# Design review: a minibinder for a Verrucomicrobiota response regulator

The surface that the binder covered on this Verrucomicrobiota response regulator was the side of a helix near the N-terminus, together with a neighboring loop and the start of a later helix. It had a hydrophobic middle and a charged rim. The 92-residue binder and its variants were never made or assayed, so all structures and binding effects here are computed.

Target sequence: MANLVIAEDAPHMLRLLEMTLRKKGHRWTSVRSGDAALAAIKKLKPDAAILDIMMPGMDGLAVLGELKKDPTTEQTPVIILTALGHSITQQQAISSGAAAFLTKPFSPISLLKIIDEIIPPSE

Starting binder sequence: ESYALELLLSSDDDDLLAKVIFAWRRLKSSFLAFLASFRSFKRENKEEDDDLEEELESVLRDAIKYAVEEFEIVIDVYRNGDVDDAARRYRR

Predicted complex (target, then binder):
Amino acid sequence: MANLVIAEDAPHMLRLLEMTLRKKGHRWTSVRSGDAALAAIKKLKPDAAILDIMMPGMDGLAVLGELKKDPTTEQTPVIILTALGHSITQQQAISSGAAAFLTKPFSPISLLKIIDEIIPPSE
Amino acid sequence: ESYALELLLSSDDDDLLAKVIFAWRRLKSSFLAFLASFRSFKRENKEEDDDLEEELESVLRDAIKYAVEEFEIVIDVYRNGDVDDAARRYRR
């Protein structure tokens, strides 16, 4: 069980992400902008965050950069989720400090596996 | 607020047609990604659970209805030429 922050600006995609997380009993807070994601992560200190790059205003890589600059959030694992668009690669996301990278369209099984791998063991 | 309106308001372009094209492309890309992910969800959850099938049908129906409404907003902005006026009409 993990507590997550999800940032996705498209409501239909967000709903599908929520169904995916519910299937494994995860808990989450969802936001639809980068600014809201940054605020939510700082406030809630989630076990991990899922950030879509392509959001109005502050994009997901900008949010990631701000999280890594702040000592209170730099340890929060971030999964970058992005549409196939060729401007951002897995290498670029990992170099920016992301714990994982996943493209949309996404596989629910792959997403849940990544979450399980990223959440640190309690020991 | 409406995803289409946020896209139209967030466009840096001064030209109305450019704003409309930007919003249309983002809506289309978002909906296509949703459909492919929805197909993966359905495939990965093949078991015939009537409750899950009803929920999936509802999700798809709502997404299609939402997409139609959002594209209609983009069309309305193009016809009326005023993003702020559209924002007032669709905030209800």
């Amino acid at each position: 069980m993990a507590n997550l922050v999800i940032a996705e600006d498209a409501p239909h995609m967000l709903r599908l992400l929520e169904m995916t997380l519910r299937k494994k009993g995860h808990r989450w807070t969802s936001v639809r902008s980068g600014d809201a994601a940054l605020a939510a992560i700082k406030k809630l200190k989630p076990d991990a965050a899922i950030l879509d790059i392509m959001m109005p205003g502050m994009d997901g890589l900008a949010v990631l950069g701000e999280l890594k600059k702040d000592p209170t959030t730099e340890q929060t694992p971030v999964i970058i989720l992005t549409a196939l668009g060729h401007s951002i690669t897995q290498q670029q996301a990992i170099s920016s400090g992301a714990a994982a990278f996943l493209t949309k369209p996404f596989s629910p099984i792959s997403l849940l596996k990544i979450i399980d791998e990223i959440i640190p063991p309690s020991e | 607020e409406s995803y289409a309106l946020e896209l139209l308001l967030s466009s840096d372009d001064d030209d109305l047609l450019a704003k409309v094209i930007f919003a249309w492309r983002r809506l289309k890309s978002s909906f296509l990604a949703f459909l492919a992910s929805f197909r993966s969800f359905k495939r990965e959850n093949k078991e015939e659970d009537d409750d899950l099938e009803e929920e999936l049908e509802s999700v798809l129906r709502d997404a299609i209805k939402y997409a139609v409404e959002e594209f209609e907003i983009v069309i309305d902005v193009y016809r009326n030429g005023d993003v702020d006026d559209a924002a007032r009409r669709y905030r209800r």

Target residues M13, L16, M19 and P108 formed the hydrophobic middle. On one side lay the target's loop from P105 to S107, and around the rim were its D9, H12, R15, R22 and K23. The starting binder laid its second helix across the middle and the loop, its third helix along target R15, M19 and R22, and the tip of its first helix by target D9. Each trial was compared with the current lead, the best design up to that point.

## Trial 1: Positions 41 and 44

Replacing F with W at position 41 and E with H at position 44, both in the second helix, was predicted to be harmful. Binder W41 kept the hydrophobic contacts of F41, reached target K23 and hydrogen bonded to target T20. Binder H44 rested against target P108 and I109 but lacked the glutamate's hydrogen bonds to target S107 and the I109 backbone. That loss may have outweighed anything the larger ring added.

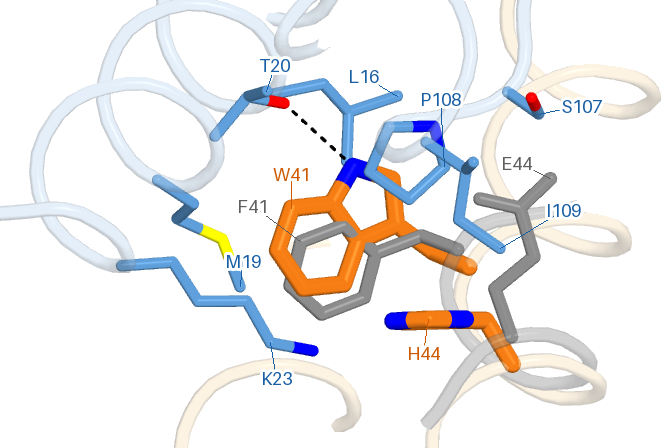
F to W at position 41 and E to H at position 44 near target L16, T20, S107 and I109, with old side chains gray, new ones orange and target residues blue. Here and below, any dashes link polar atoms that lie close in one sampled model; a bond that most other predictions lack is treated as absent in the text.

## Trial 2: Positions 3, 26, 34 and 41

The variant with Y to H at position 3, R to I at 26, F to T at 34 and F to L at 41 was predicted to bind far worse. It could not be placed reliably on the target. Binder F34 had covered target H12, M13 and L16, and binder F41 had covered target L16, M19, T20 and P108, so shrinking both plausibly removed too much hydrophobic surface.

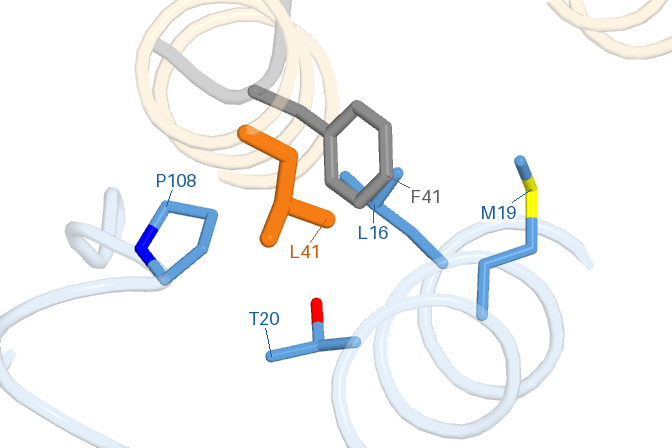
F to L at position 41, overlaid on the lead's pose, with target L16, M19, T20 and P108.

## Trial 3: Positions 31, 34, 41 and 55

Together, F to T at position 31, F to L at 34, F to M at 41 and E to W at 55 were predicted to be very harmful. No dependable binding geometry emerged. The replacements stripped aromatic rings from the second helix and removed the glutamate that had paired with target R22, and the costs of these changes could not be separated.

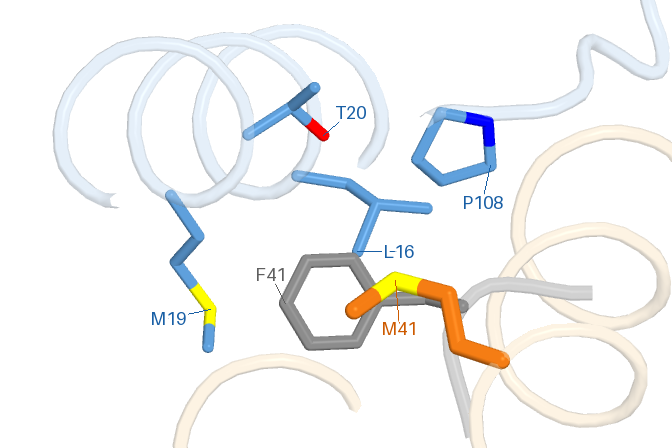
F to M at position 41, superimposed on the lead's pose, beside target L16, M19, T20 and P108.

## Trial 4: Positions 3 and 55

Y to R at position 3 with E to Q at position 55 was predicted to be harmless, and the lead stayed unchanged. Binder R3 traded the tyrosine's packing against target D9 and A10 for a salt bridge to D9. Binder Q55 still touched target M19 but lost the salt bridge to R22, and binder S30 lost its hydrogen bond to target H12. Gains and losses apparently balanced.

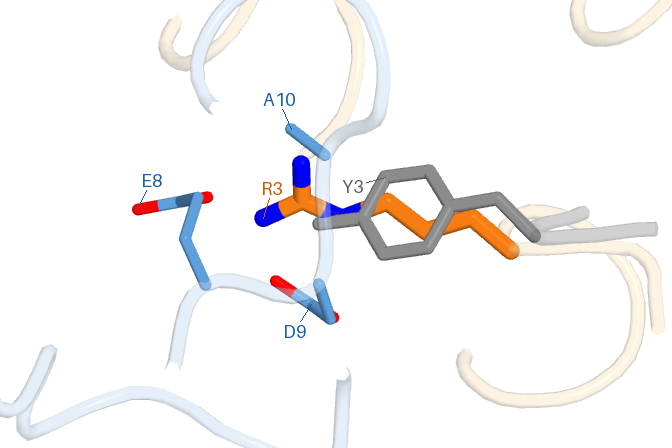
Y to R at position 3 beside target E8, D9 and A10.

## Trial 5: Positions 34 and 40

With F to L at position 34 and S to F at position 40, the design was predicted to bind worse. Binder L34 still met target H12, M13 and L16, while binder F40 lay along the target loop that serine had only grazed. The contacts did not explain the decline.

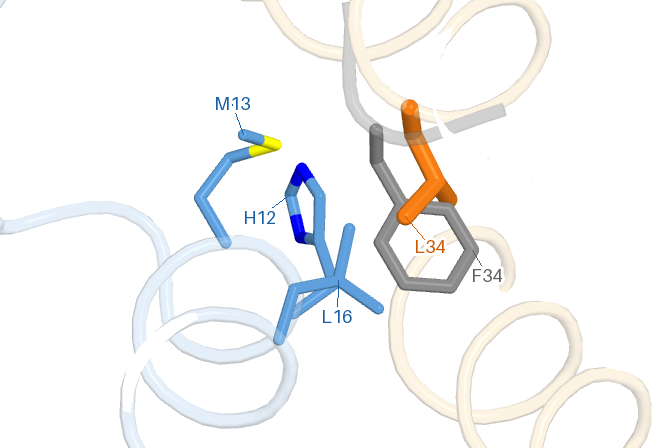
F to L at position 34 with target H12, M13 and L16.

## Trial 6: Positions 6, 52, 69 and 80

The combination of E to S at position 6, L to E at 52, E to R at 69 and N to T at 80 was predicted to be helpful and became the current lead. In the third helix, binder L52 had only brushed target M19, whereas E52 formed a salt bridge with target K23. Binder E55 also gained one with target R15. Binder S6 remained marginal to the interface, and R69 and T80 had no lasting contact. Charge pairing was the likeliest benefit, though it was not isolated.

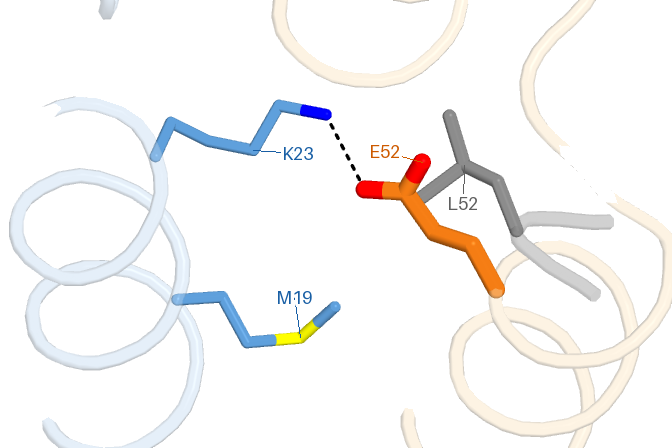
L to E at position 52 near target M19 and K23.

## Trial 7: Positions 38 and 40

A design carrying F to A at position 38 and S to N at position 40 was predicted to bind better, and both replacements were carried forward. Binder N40 hydrogen bonded to the backbone of target F106, a natural role for a short amide beside an exposed loop. Binder A38 gave up most of the contact with target L16, and the bridge from binder E55 to target R15 disappeared. The ring at 38 thus seemed dispensable, although either replacement could have supplied the gain.

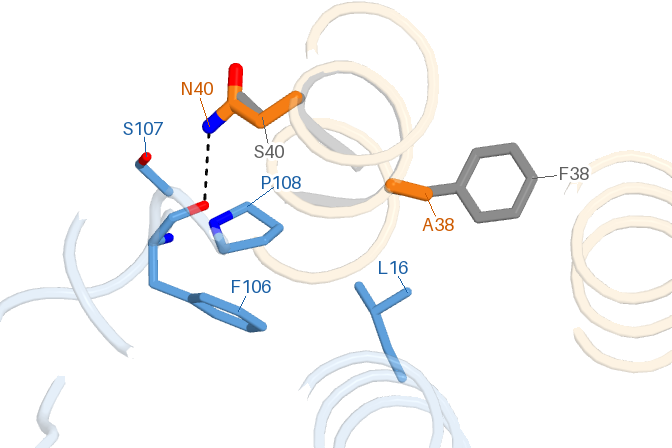
S to N at position 40 and F to A at position 38, with target L16, F106, S107 and P108.

## Trial 8: Positions 3, 6, 56 and 59

Y to L at position 3, S to H at 6, L to W at 56 and V to Q at 59 were jointly predicted to be very harmful. The binder's placement became uncertain. In the lead, binder Y3 had lain along target D9 to H12, and binder V59 against target R15 and M19. A bulky ring and a polar amide near target M19 may have unseated the third helix, but the first-helix replacements could also have contributed.

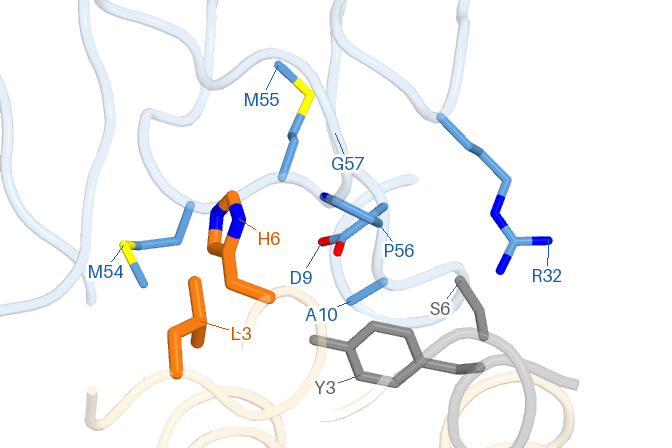
Y to L at position 3 and S to H at position 6, overlaid on the lead's pose, near target D9, A10, M54 and P56.

## Trial 9: Positions 37 and 63

After S to P at position 37 and A to G at position 63, the design was predicted to bind far worse. No trustworthy arrangement of the complex was found. Proline removed the hydroxyl of binder S37, a residue that had hydrogen bonded to the backbone of target F106. Proline and glycine also tend to destabilize helices, so the binder's own fold may have suffered.

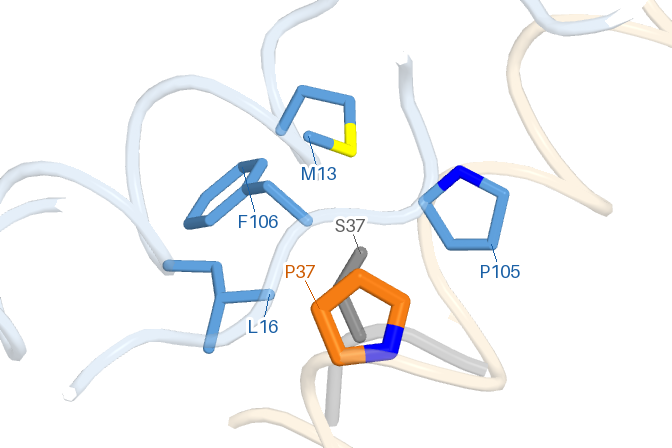
S to P at position 37 among target M13, L16, P105 and F106.

## Trial 10: Positions 31 and 37

The pair F to Y at position 31 and S to M at position 37 was predicted to be harmless but was not kept. Binder Y31 preserved the contact with target H12. Binder M37 spread across target M13, L16 and K104 to F106, while the hydrogen bonds from binder positions 37 and 40 to the target F106 backbone vanished. Hydrophobic packing appeared to compensate for them.

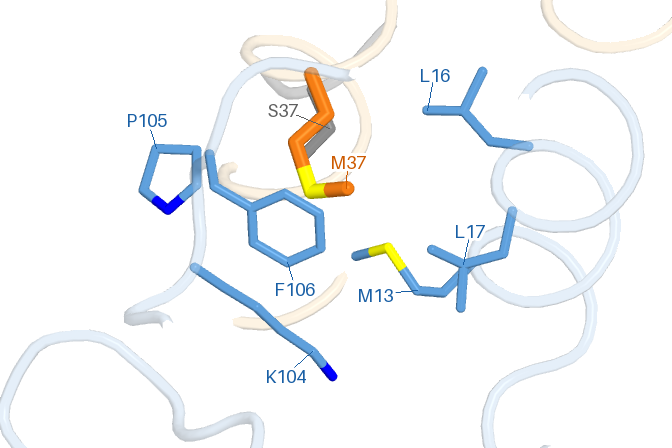
S to M at position 37 with target M13, L16, K104, P105 and F106.

## Trial 11: Positions 33 and 34

Predicted binding was about the same after A to L at position 33 and F to V at position 34, so the current lead stood. Binder V34 retained target H12 and M13 but no longer reached L16. Binder L33 settled against target K104 and P105, and binder A38 against target L16. Neighbors may have made up for the missing ring.

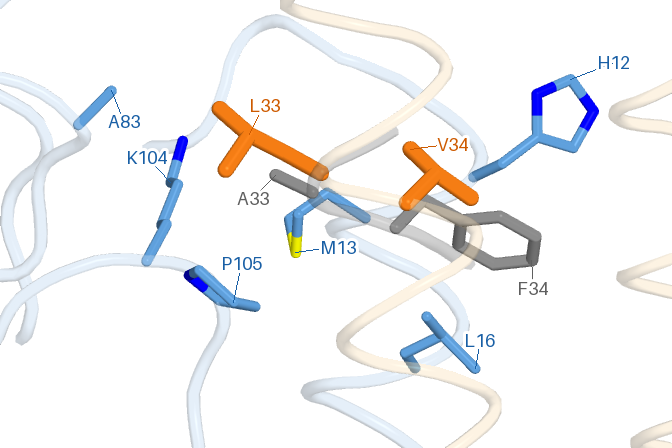
F to V at position 34 and A to L at position 33 near target H12, M13, L16, K104 and P105.

## Trial 12: Positions 1, 26, 41 and 52

E to M at position 1, R to H at 26, F to Y at 41 and E to L at 52 were predicted to be harmful as a set. Binder M1 and Y41 kept their predecessors' contacts. Binder H26, however, lost the arginine's backbone hydrogen bond and most of its packing with target M54. Target K23 lost both its salt bridge to binder position 52 and its hydrogen bond to binder N45. These rim losses were the more likely cause.

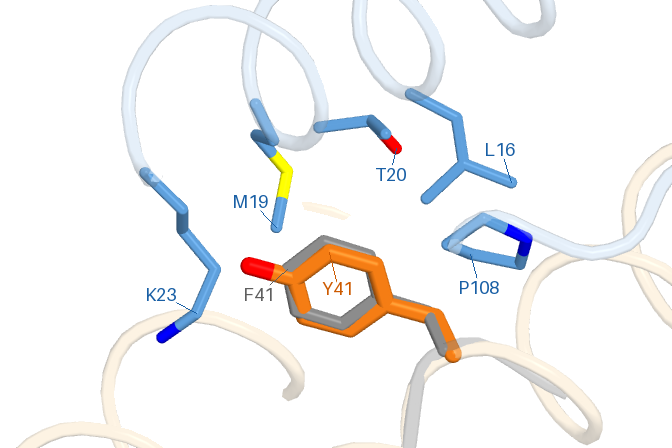
F to Y at position 41 beside target L16, M19, T20, K23 and P108.

## Trial 13: Positions 1 and 41

The replacements E to W at position 1 and F to I at position 41 were predicted to be harmless, and neither was adopted. Binder W1 lost the backbone hydrogen bond to target R32. Binder I41 kept target L16 and P108 but let go of M19 and K23, while binder A38 gained contact with target L16. A branched aliphatic side chain seemed sufficient at 41 in this setting.

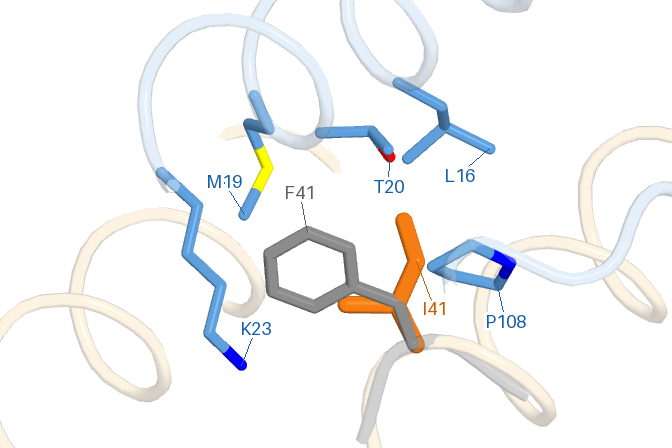
F to I at position 41 with target L16, M19, K23 and P108.

## Trial 14: Positions 10 and 41

With S to E at position 10 and F to Y at position 41, the variant was predicted to bind about as well as the current lead, which was retained. Binder Y41 matched the phenylalanine's contacts. Binder E10 brought a negative charge close to target D9, a repulsion perhaps offset by a new salt bridge between binder E48 and target K23.

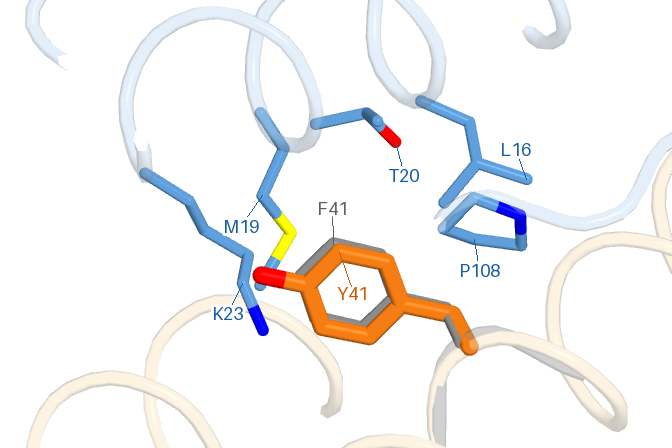
F to Y at position 41 among target L16, M19, T20, K23 and P108.

## Trial 15: Positions 10, 38, 41 and 58

S to A at position 10, A to V at 38, F to Y at 41 and S to E at 58 were predicted to be harmless together and were set aside. Binder V38 made firmer contact with target L16, and binder Y41 added target T20, while binder A10 and E58 had no stable partners. The extra packing brought no evident advantage, but tyrosine again looked acceptable at 41.

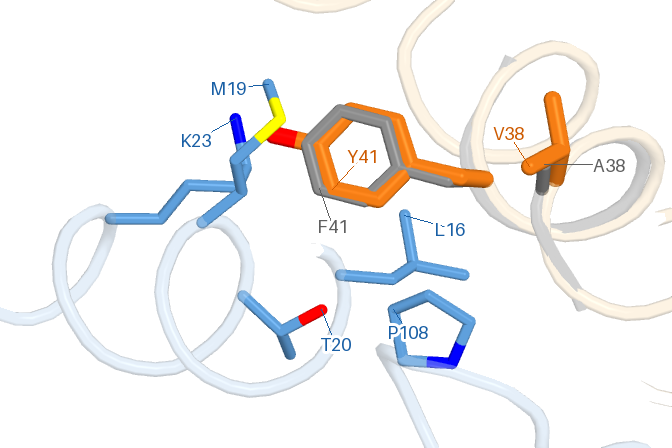
F to Y at position 41 and A to V at position 38 near target L16, M19, T20 and P108.

## Trial 16: Positions 2 and 64

S to P at position 2 and I to R at position 64 were predicted to be helpful, and this variant became the current lead. Binder P2 only skimmed target R32, and position 64 in the third helix had no persistent target contact before or after. The contacts did not account for the gain. Proline may have stiffened the binder's N-terminus, but that was conjecture.

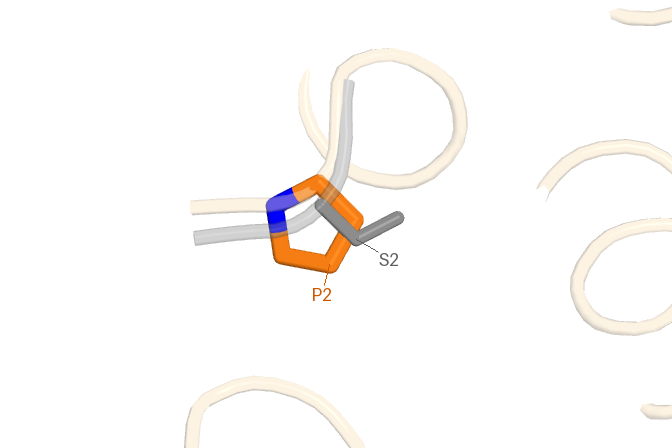
S to P at position 2, with no target residue near enough to draw.

## Trial 17: Positions 26 and 79

The design with R to H at position 26 and R to L at position 79 was predicted to bind worse. Binder H26 touched target M54 as arginine had, and position 79 stayed out of the interface, so the contacts offered no explanation. Every variant that replaced binder R26 had fared worse, though always alongside other changes.

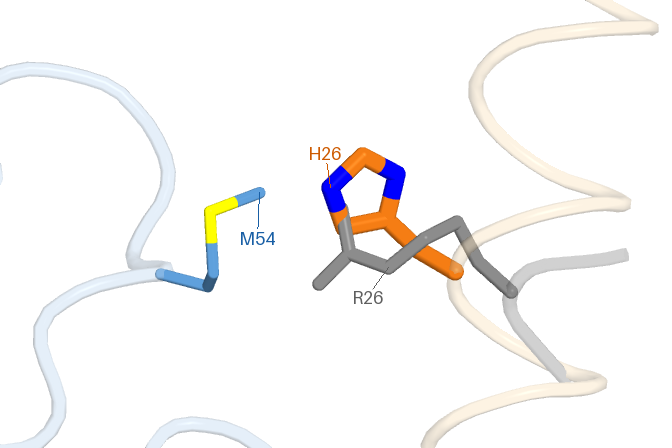
R to H at position 26 beside target M54.

## Trial 18: Positions 53 and 67

E to R at position 53 and A to T at position 67 were predicted to be harmless, leaving the lead in place. Binder R53 found no steady partner, and binder T67 just reached target H12. That histidine gained contact with binder A63 but lost it with binder S30 and F31, while binder R26 paired with target D9. The rearrangement seemed an even trade.

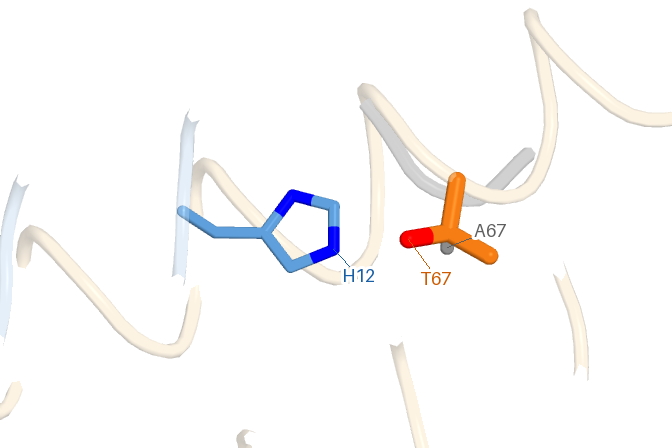
A to T at position 67 near target H12.

## Trial 19: Positions 33 and 44

Combining A to K at position 33 with E to R at position 44 was predicted to be very harmful. Binder K33 lay against target A83 and K104. Binder R44 lost the hydrogen bonds to target S107 and the I109 backbone and put a positive charge near target K23. Binder V59 also lost contact with target M19. A carboxylate suits the exposed backbone amides at the start of a helix, so its removal probably mattered here, as in trial 1, with repulsion adding to the cost.

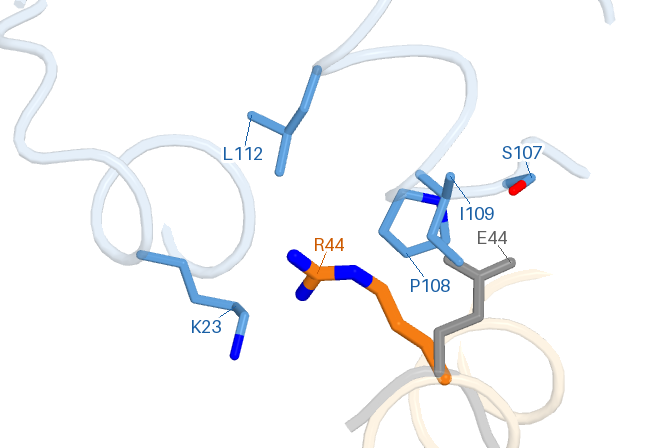
E to R at position 44 with target K23, S107, P108, I109 and L112.

## The resulting design

The best design came from trial 16 and was predicted to bind far better than the start, with moderate confidence in its modelled interface. It carried S to P at position 2, E to S at 6, F to A at 38, S to N at 40, L to E at 52, I to R at 64, E to R at 69 and N to T at 80.

Final binder sequence: EPYALSLLLSSDDDDLLAKVIFAWRRLKSSFLAFLASARNFKRENKEEDDDEEEELESVLRDARKYAVREFEIVIDVYRTGDVDDAARRYRR

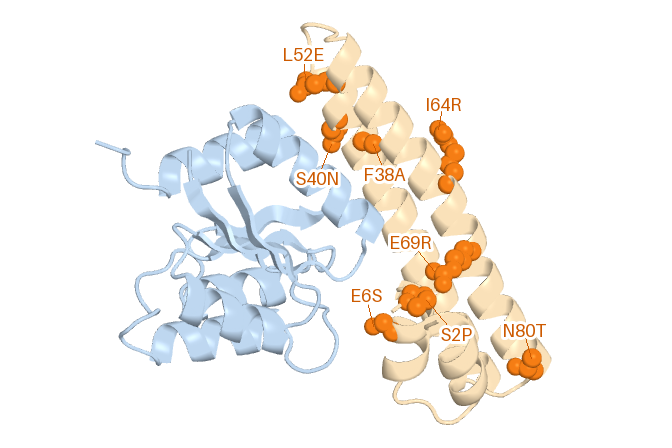
The final complex, with the target pale blue, the binder pale orange and side chains that differ from the start as orange spheres.

## What the predictions favored

The predictions favored hydrophobic side chains at binder positions 34 and 41, covering target M13, L16, M19 and P108. Phenylalanine served at both. Tyrosine and isoleucine were tolerated at 41, and valine at 34 when accompanied by leucine at 33. Position 38 could be small, and binder L56 and V59 supplied compact aliphatic cover for target M19.

Along target F106 to I109, the favored design offered hydrogen bonding partners: glutamate at 44, asparagine at 40 and serine at 37, where methionine was a comparable alternative. At the rim, acidic binder residues E52, E55 and D62 matched target K23, R22 and R15, respectively, and binder R26 beside target M54 appeared worth keeping.

The predictions argued against positive charge at 44, shrinking 34 and 41 together, bulky or polar replacements at 56 and 59, and proline or glycine within the contacting helices. Because every trial combined replacements, these preferences for individual positions remained inferences.